Redesigning a minibinder against a bacterial Cache domain

The binder covered a patch of a bacterial single Cache domain-containing protein where leucines, a tryptophan, a valine and an isoleucine lay among polar loops and lysines. The binder itself was a small helical protein of 73 residues.

Target sequence: MSKIALRIIGLAAAMALSTTAFAQEVGTAAEAQALVKKAIAHYKAAGKDKACADFAGAGEYQFKDLYVFVQQLDGNMICHGKNPALNGKNLSGLKDSDGIAFVAQFIDLVKTKGSGWVDYKWVNAGTKKIEPKSSYVEKGDGETFIGAGIYKP

Starting binder sequence: DRYRRRIERVYRRYRRRIRRLLEEQGEDPDDFLEQFDRAFEKYIERIDDEDSESAADNLILYLEIIFAILQSD

Predicted complex (target, then binder):
């Protein structure tokens, strides 16, 4: 058994622990889409106040790095599951660091196709970096839509 | 010209606040602030091609959101 083989085994164990610490809690596209559909059903069944409270709390609507947001078709944020400071603000004019008007794209997509994915840049609170993000948005109850996003590797 | 000075003041204010916030959280702010500065440089280039009347308001909104997200940890 060579000295290189022993060091590789040790490095692999250390790397496994390190990657577990850095790679935890990344949501998938399928999970984000499923979460949005579940959130739409819940918003419709429980109403705004109850659903928004559930979306903001620890539980089934915040897992891994996933959360939902509920927004009006005019761009007003109804409730943001992670950042309640956004509630009540009109985001229709918002552009990301590349100049992409991603909220306007959400609204257009919901109005024309009912659902879909939009790519943009967003701050990841966990990494403290501006990272590529893709959000699934879908028309909800009345004049609302619900979305959830994933950070792209 | 007047919009540019306002935009630059808003940018510098939030840059200081973000640096302070990240340092208070035990984070190294340099990597984030490099991204932040690069985004602002691109933003400044774009305002020559856009309606600058709304440009300052959109920047303020974007910076408020970034700051709120960074605080949420």
């Amino acid at each position: 058994m060579s000295k290189i083989a022993l060091r590789i085994i040790g490095l692999a164990a250390a790397m496994a622990l390190s990657t577990t610490a850095f790679a935890q809690e990344v949501g998938t596209a399928a999970e984000a889409q499923a979460l949005v559909k579940k959130a739409i059903a819940h918003y419709k069944a429980a109403g705004k106040d109850k659903a928004c409270a559930d979306f903001a709390g620890a539980g089934e609507y915040q897992f891994k790095d996933l959360y939902v947001f509920v927004q009006q078709l005019d761009g007003n944020m109804i409730c943001h599951g992670k950042n309640p400071a956004l509630n009540g603000k009109n985001l229709s004019g918002l552009k990301d660091s590349d100049g992409i008007a991603f909220v306007a794209q959400f609204i257009d997509l919901v109005k024309t196709k009912g659902s879909g994915w939009v790519d943009y840049k967003w701050v990841n609170a966990g990494t403290k970096k501006i990272e590529p993000k893709s959000s699934y948005v879908e028309k909800g109850d009345g004049e609302t839509f619900i979305g959830a996003g994933i950070y792209k590797p | 010209d007047r919009y540019r000075r306002r935009i630059e003041r808003v940018y510098r204010r939030y840059r200081r606040r973000i640096r302070r916030l990240l340092e208070e959280q035990g984070e190294d702010p340099d990597d984030f602030l490099e991204q932040f500065d690069r985004a602002f440089e691109k933003y400044i280039e774009r305002i020559d091609d856009e309606d600058s009347e709304s440009a300052a308001d959109n920047l303020i909104l974007y910076l408020e959101i970034i700051f709120a997200i960074l605080q949420s940890d």

At the start, the binder's third helix lay across target Leu86, Leu94, Trp122 and Val123. Its second helix ran past target Ile130 and the loop around Ser97, while the end of its first helix reached target Lys128.

All structures here were predicted, and every effect on binding reflects a model's assessment of the interface rather than an experiment. Each variant was built on and compared with the best design so far, called the reference. Changes always refer to binder residues.

Ile69→Thr, in the third helix, ranked about the same as the starting design. Isoleucine had packed against target Trp122, Val123 and Ala125. Threonine kept the latter two and hydrogen-bonded to target Asn83, perhaps making up for the lost packing. The change was not kept.

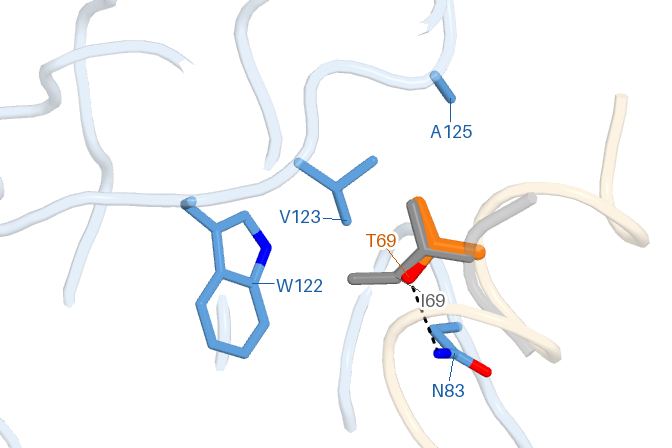
Ile69→Thr beside target Asn83, Trp122, Val123 and Ala125, with the old side chain gray, the new one orange and target residues blue. Only one of the repeated predictions is pictured each time, with dashes for its possible hydrogen bonds; the text counts only contacts that most of the models share.

Phe32→Leu/Ser72→Ala was predicted to improve binding and became the reference. In the second helix, Leu32 kept phenylalanine's contacts with target Val123 and Ile130 and added Lys128 and Lys129. Position 72 only grazed the target either way. Binder Phe36 and Ile66 gained packing, although Lys42 lost its salt bridge to target Asp98. The smaller leucine may have let the surfaces settle together, but neither change was tested alone.

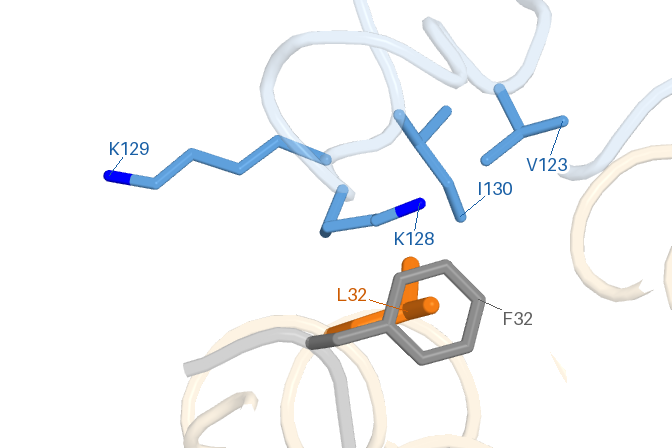
Phe32→Leu with target Val123, Lys128, Lys129 and Ile130.

Tyr62→Phe/Ile65→Val ranked worse and was dropped. Both third-helix positions kept their partners: target Leu94, Asp96 and Trp122 for position 62, and Leu86, Leu94 and Trp122 for position 65. Binder Leu32 lost touch with target Ile130, but the contacts offered no clear explanation.

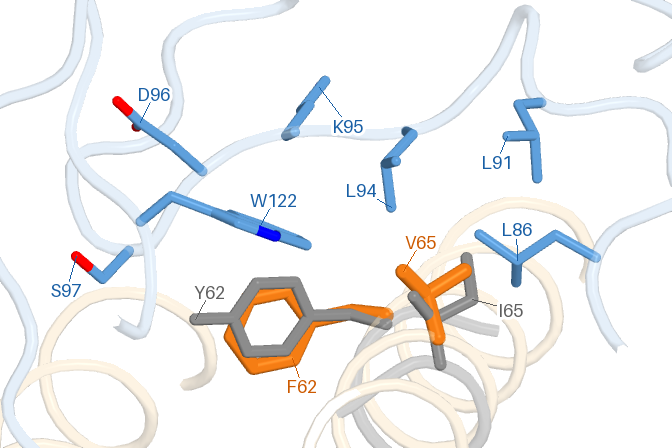
Tyr62→Phe/Ile65→Val with target Leu86, Leu94, Asp96 and Trp122.

With Leu32→Tyr, predicted affinity decreased sharply. Tyrosine held on to target Val123 and Lys128 but lost Lys129 and Ile130, and binder Gln35 and Phe36 also stopped packing on Ile130. Polar contacts returned elsewhere without rescuing the variant. The long, hydroxyl-tipped ring probably fitted poorly here, and leucine stayed.

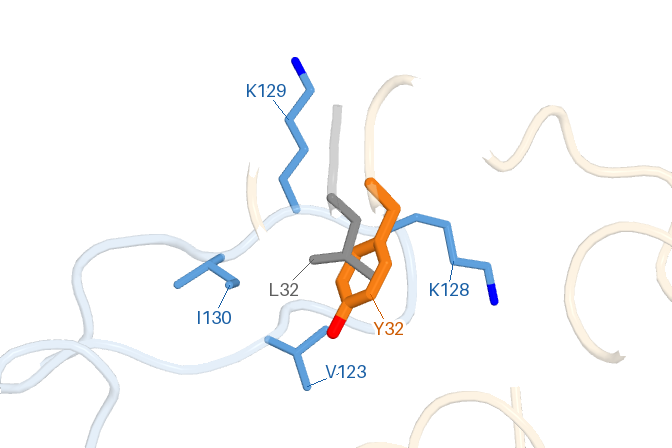
Leu32→Tyr with target Val123, Lys128, Lys129 and Ile130.

Tyr62→Ile/Leu70→Trp was far less likely to bind, by the model, and was discarded. Tyr62 had rested on target Leu94, Asp96 and Trp122, while Leu70, late in the third helix, had only brushed Val123 and Lys128. The variant could not be placed reliably on the target, so there were no new contacts to interpret.

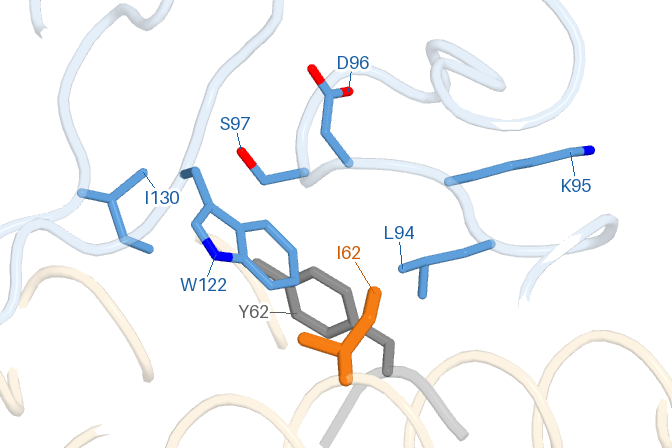
Tyr62→Ile near target Leu94, Asp96, Ser97 and Trp122.

Asn58→Glu ranked better and was carried forward. Early in the third helix, asparagine had hardly reached target Gly93. Glutamate packed against target Lys95 and formed a salt bridge with it, suggesting that its extra length and negative charge suited this loop. Binder Asp31 also gained packing on target Lys129.

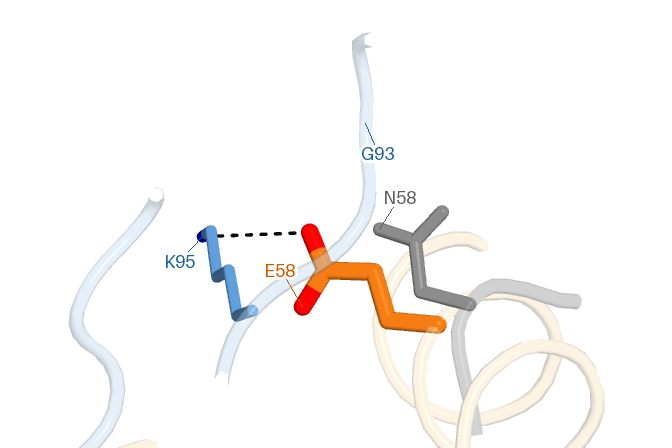
Asn58→Glu with target Gly93 and Lys95.

Glu27→Gly was predicted to impair binding and was set aside. From the loop between the first two helices, glutamate had lain against target Lys128. Glycine made no lasting contact, and binder Asp31 lost its packing on target Lys129. Removing an acidic side chain beside these lysines plausibly cost both packing and electrostatic attraction.

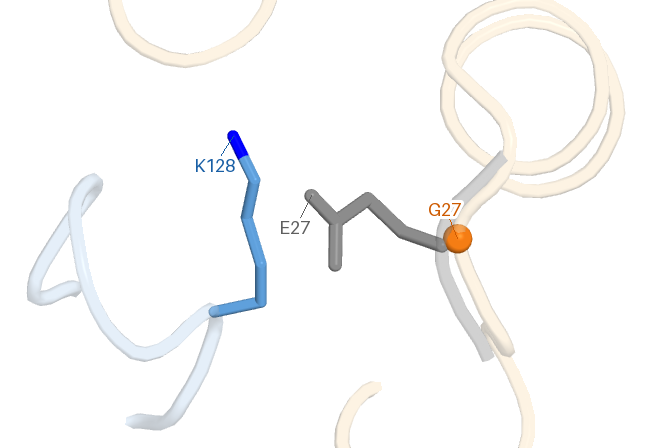
Glu27→Gly near target Lys128.

Ile66→Thr also ranked worse. In the middle of the third helix, isoleucine had covered target Trp122 and Val123, whereas threonine reached only the valine. A shorter, more polar side chain was probably a poor match for this hydrophobic surface, so Ile66 remained.

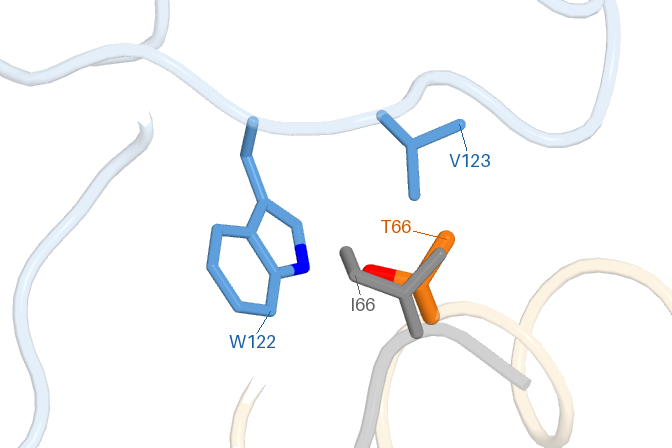
Ile66→Thr with target Trp122 and Val123.

Asp31→Thr/Asp73→Met was predicted to bind far worse and was rejected. Asp31, in the second helix, had formed a salt bridge with target Lys129, and the terminal Asp73 had formed another with Lys128. The replacements still packed on those lysines but could not pair with their charges. Binder Glu27 picked up a bridge to Lys128, yet losing both original pairings may have outweighed it. The cost could not be assigned to either change.

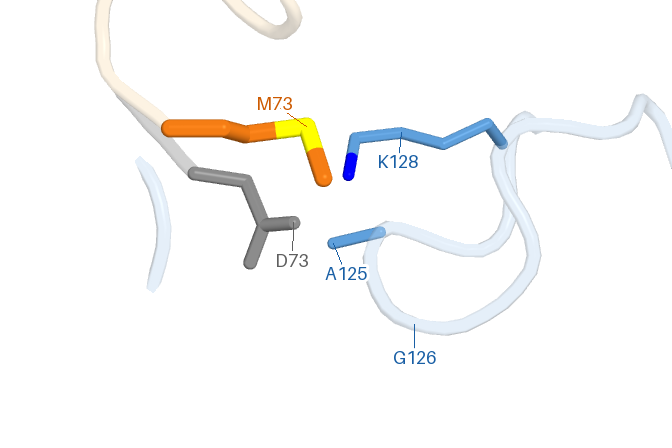
Asp73→Met with target Ala125, Gly126 and Lys128.

For Ile69→Asp/Asp73→Ser, predicted affinity increased, making it the new reference. Ile69 had packed on target Asn83, Trp122 and Val123, whereas aspartate hydrogen-bonded to Asn83 and Trp122. Ser73 stayed against target Ala125 and replaced the salt bridge to Lys128 with a hydrogen bond. A carboxylate can accept bonds from both an amide and an indole NH, which may explain why the pair did well where threonine at 69 had made no difference, though Ser73 could also have contributed.

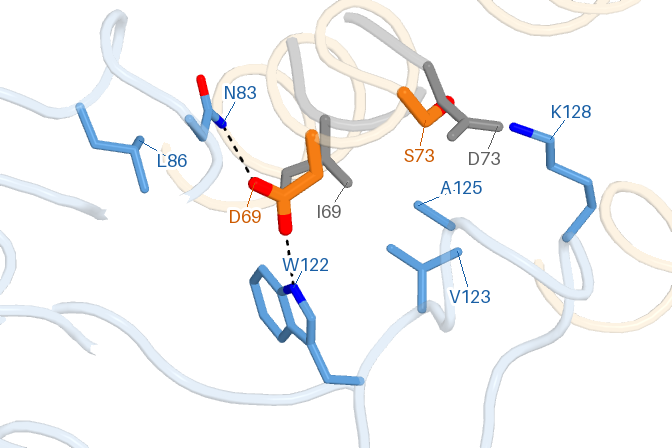
Ile69→Asp/Asp73→Ser with target Asn83, Trp122, Ala125 and Lys128.

Gln35→Gly/Arg46→Gln, both in the second helix, ranked far worse and was not kept. Gln35 had packed on target Ile130 and hydrogen-bonded to its backbone, while glycine scarcely touched it. Arg46 had only skimmed the target's Ser97 loop, and glutamine made no stable contact. The lost hold on Ile130 seemed the likelier cause, along with glycine's tendency to loosen helices, but the changes were not separated.

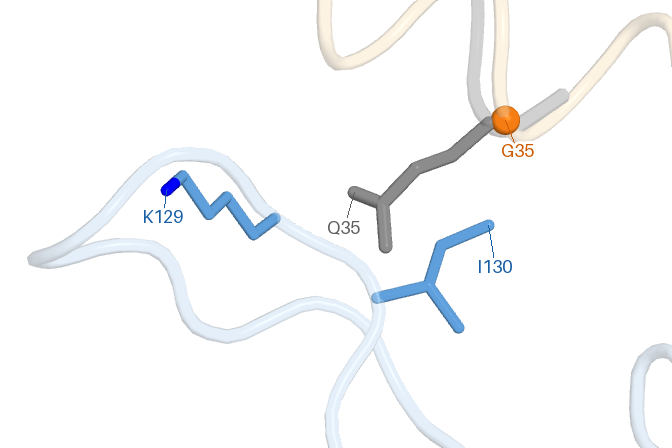
Gln35→Gly with target Lys129 and Ile130.

Ile65→Met/Ile66→Tyr was predicted to impair binding severely, and the reference stood. Met65 added target Leu91 to its existing partners, while Tyr66 exchanged Trp122 for Ile130. Meanwhile binder Leu22, Leu32 and Phe36 lost their packing on target Lys128, Val123 and Ile130, respectively. The extra bulk may have displaced neighboring parts of the interface.

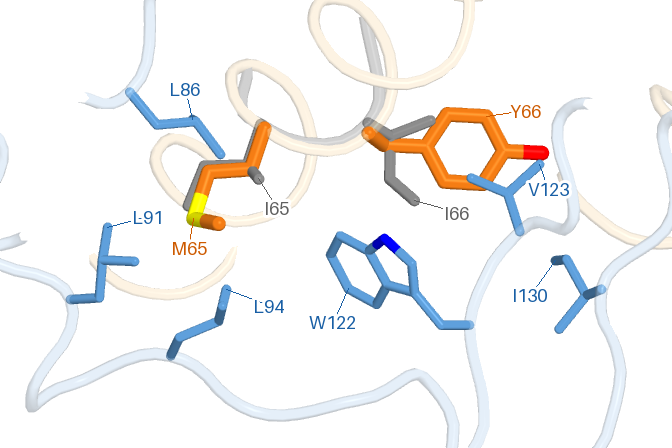
Ile65→Met/Ile66→Tyr with target Leu86, Leu91, Leu94, Trp122, Val123 and Ile130.

Glu27→Arg was less likely to bind, by the model, so glutamate stayed. Arginine still packed against target Lys128 but brought a positive charge close to it. Together with the glycine result, this suggested that the position benefited from negative charge as well as contact.

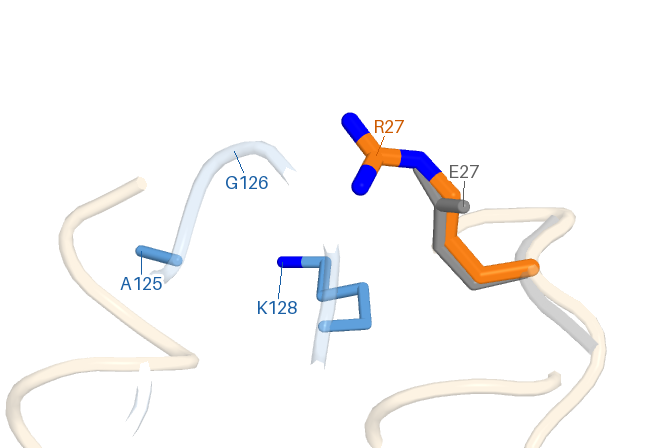
Glu27→Arg with target Ala125, Gly126 and Lys128.

Leu70→Tyr ranked far worse and was discarded. Leucine had made only light contact with target Val123 and Lys128, yet with tyrosine the model found no dependable arrangement of the complex. As the earlier variant carrying Trp70 had fared similarly, there may have been too little room for a large ring.

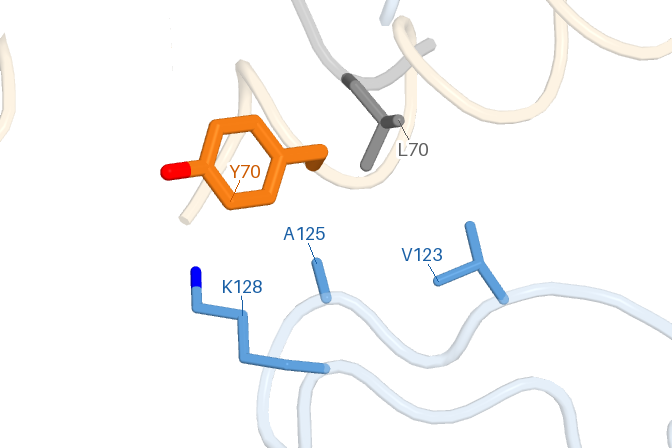
Leu70→Tyr near target Val123, Ala125 and Lys128.

Leu61→Glu/Ala72→Gly left predicted binding about the same and was not adopted. In the third helix, Leu61 had packed on target Leu94, whereas glutamate only grazed Asn90 and Leu91. Glycine gave up alanine's faint contact with target Lys82. Neither original contact appeared essential.

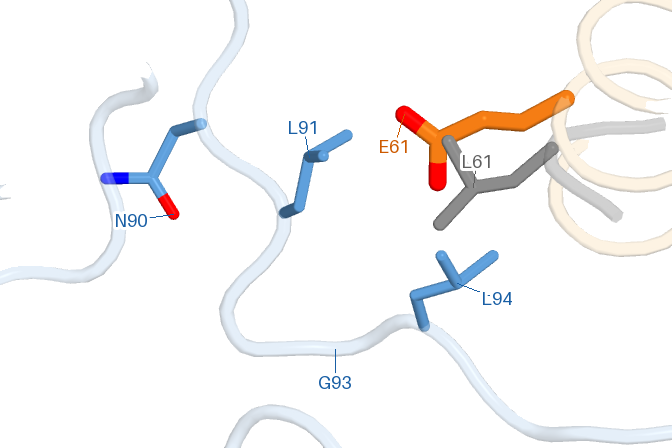
Leu61→Glu with target Asn90, Leu91, Gly93 and Leu94.

Ala72→Thr likewise ranked level with the reference. Both side chains just brushed target Lys82, consistent with a tolerant position at the rim of the interface. Alanine was retained.

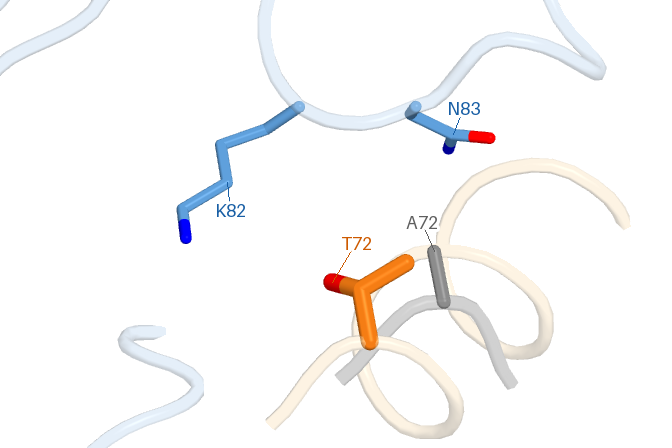
Ala72→Thr with target Lys82 and Asn83.

Tyr62→Arg/Ile65→Val was predicted to bind better and became the reference. Arginine kept tyrosine's contacts with target Asp96 and Trp122, added Ser97 and hydrogen-bonded to the backbone of Lys95. Valine retained target Leu86, Leu94 and Trp122, and binder Phe36, Arg46 and Glu58 gained packing. Val65 had earlier ranked worse alongside Phe62, which pointed toward arginine as the useful change, although the background had also shifted. Its long, positive side chain plausibly suited a loop rich in carbonyls and aspartates.

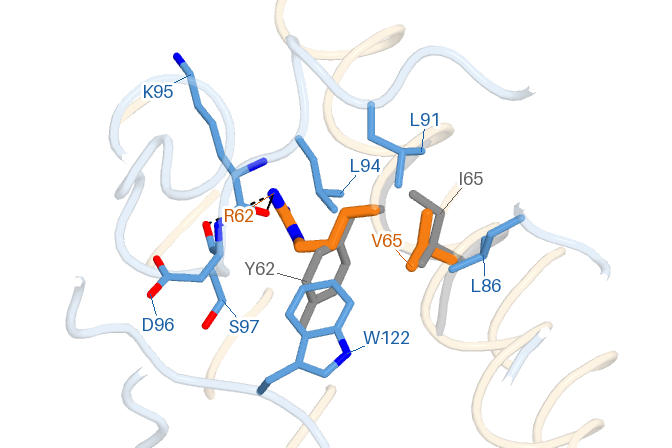
Tyr62→Arg/Ile65→Val with target Leu86, Leu94, Lys95, Asp96, Ser97 and Trp122.

Lys42→Arg/Tyr43→Leu ranked far worse and was dropped. In the second helix, Lys42 had no consistent target contact and Tyr43 barely reached target Ser97. The variant yielded no trustworthy placement, and those sparse contacts did not explain why. An effect on the binder's own helix packing was one possibility.

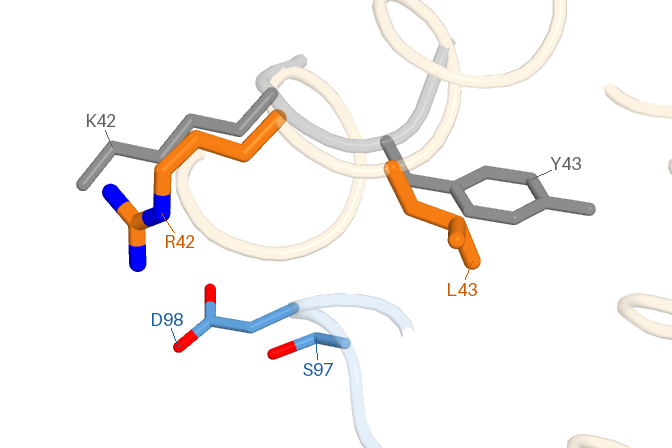
Lys42→Arg/Tyr43→Leu laid onto the reference's pose, near target Ser97 and Asp98.

The best design overall was therefore the Tyr62→Arg/Ile65→Val variant, which also carried Phe32→Leu, Asn58→Glu, Ile69→Asp, Ser72→Ala and Asp73→Ser. It ranked far better than the start, and its interface was predicted with confidence.

Final binder sequence: DRYRRRIERVYRRYRRRIRRLLEEQGEDPDDLLEQFDRAFEKYIERIDDEDSESAADELILRLEVIFADLQAS

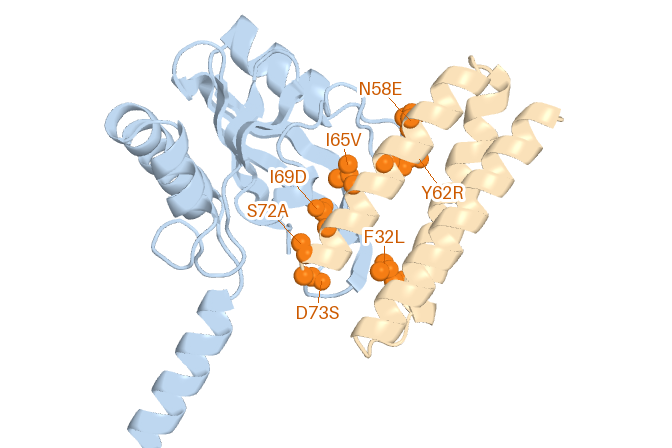
The final complex, with the target pale blue, the binder pale orange and side chains that differ from the start shown as orange spheres.

The predictions favored a center of modestly sized hydrophobic side chains. Binder Leu32, Val65 and Ile66, supported by Phe36, covered target Leu86, Leu94, Trp122, Val123 and Ile130, with Leu70 alongside at Ala125 and Lys128. Tyrosine at 32 or 70, threonine at 66 and the bulkier Met65/Tyr66 pair all lowered predicted affinity.

Around that center, the model preferred polar side chains matched to their target neighbors: acids at 27 and 58 beside Lys128 and Lys95, arginine at 62 along the loop from Lys95 to Ser97, and glutamine at 35 bonding to the Ile130 backbone. It also favored Asp69, bonding to Asn83 and Trp122, together with Ser73, bonding to Lys128. Binder positions 61 and 72 appeared forgiving. The predictions argued against placing positive charge beside target Lys128, removing the acids at 31 and 73 together, or assuming that lightly contacting residues such as Leu70 or the Lys42/Tyr43 pair were free to change.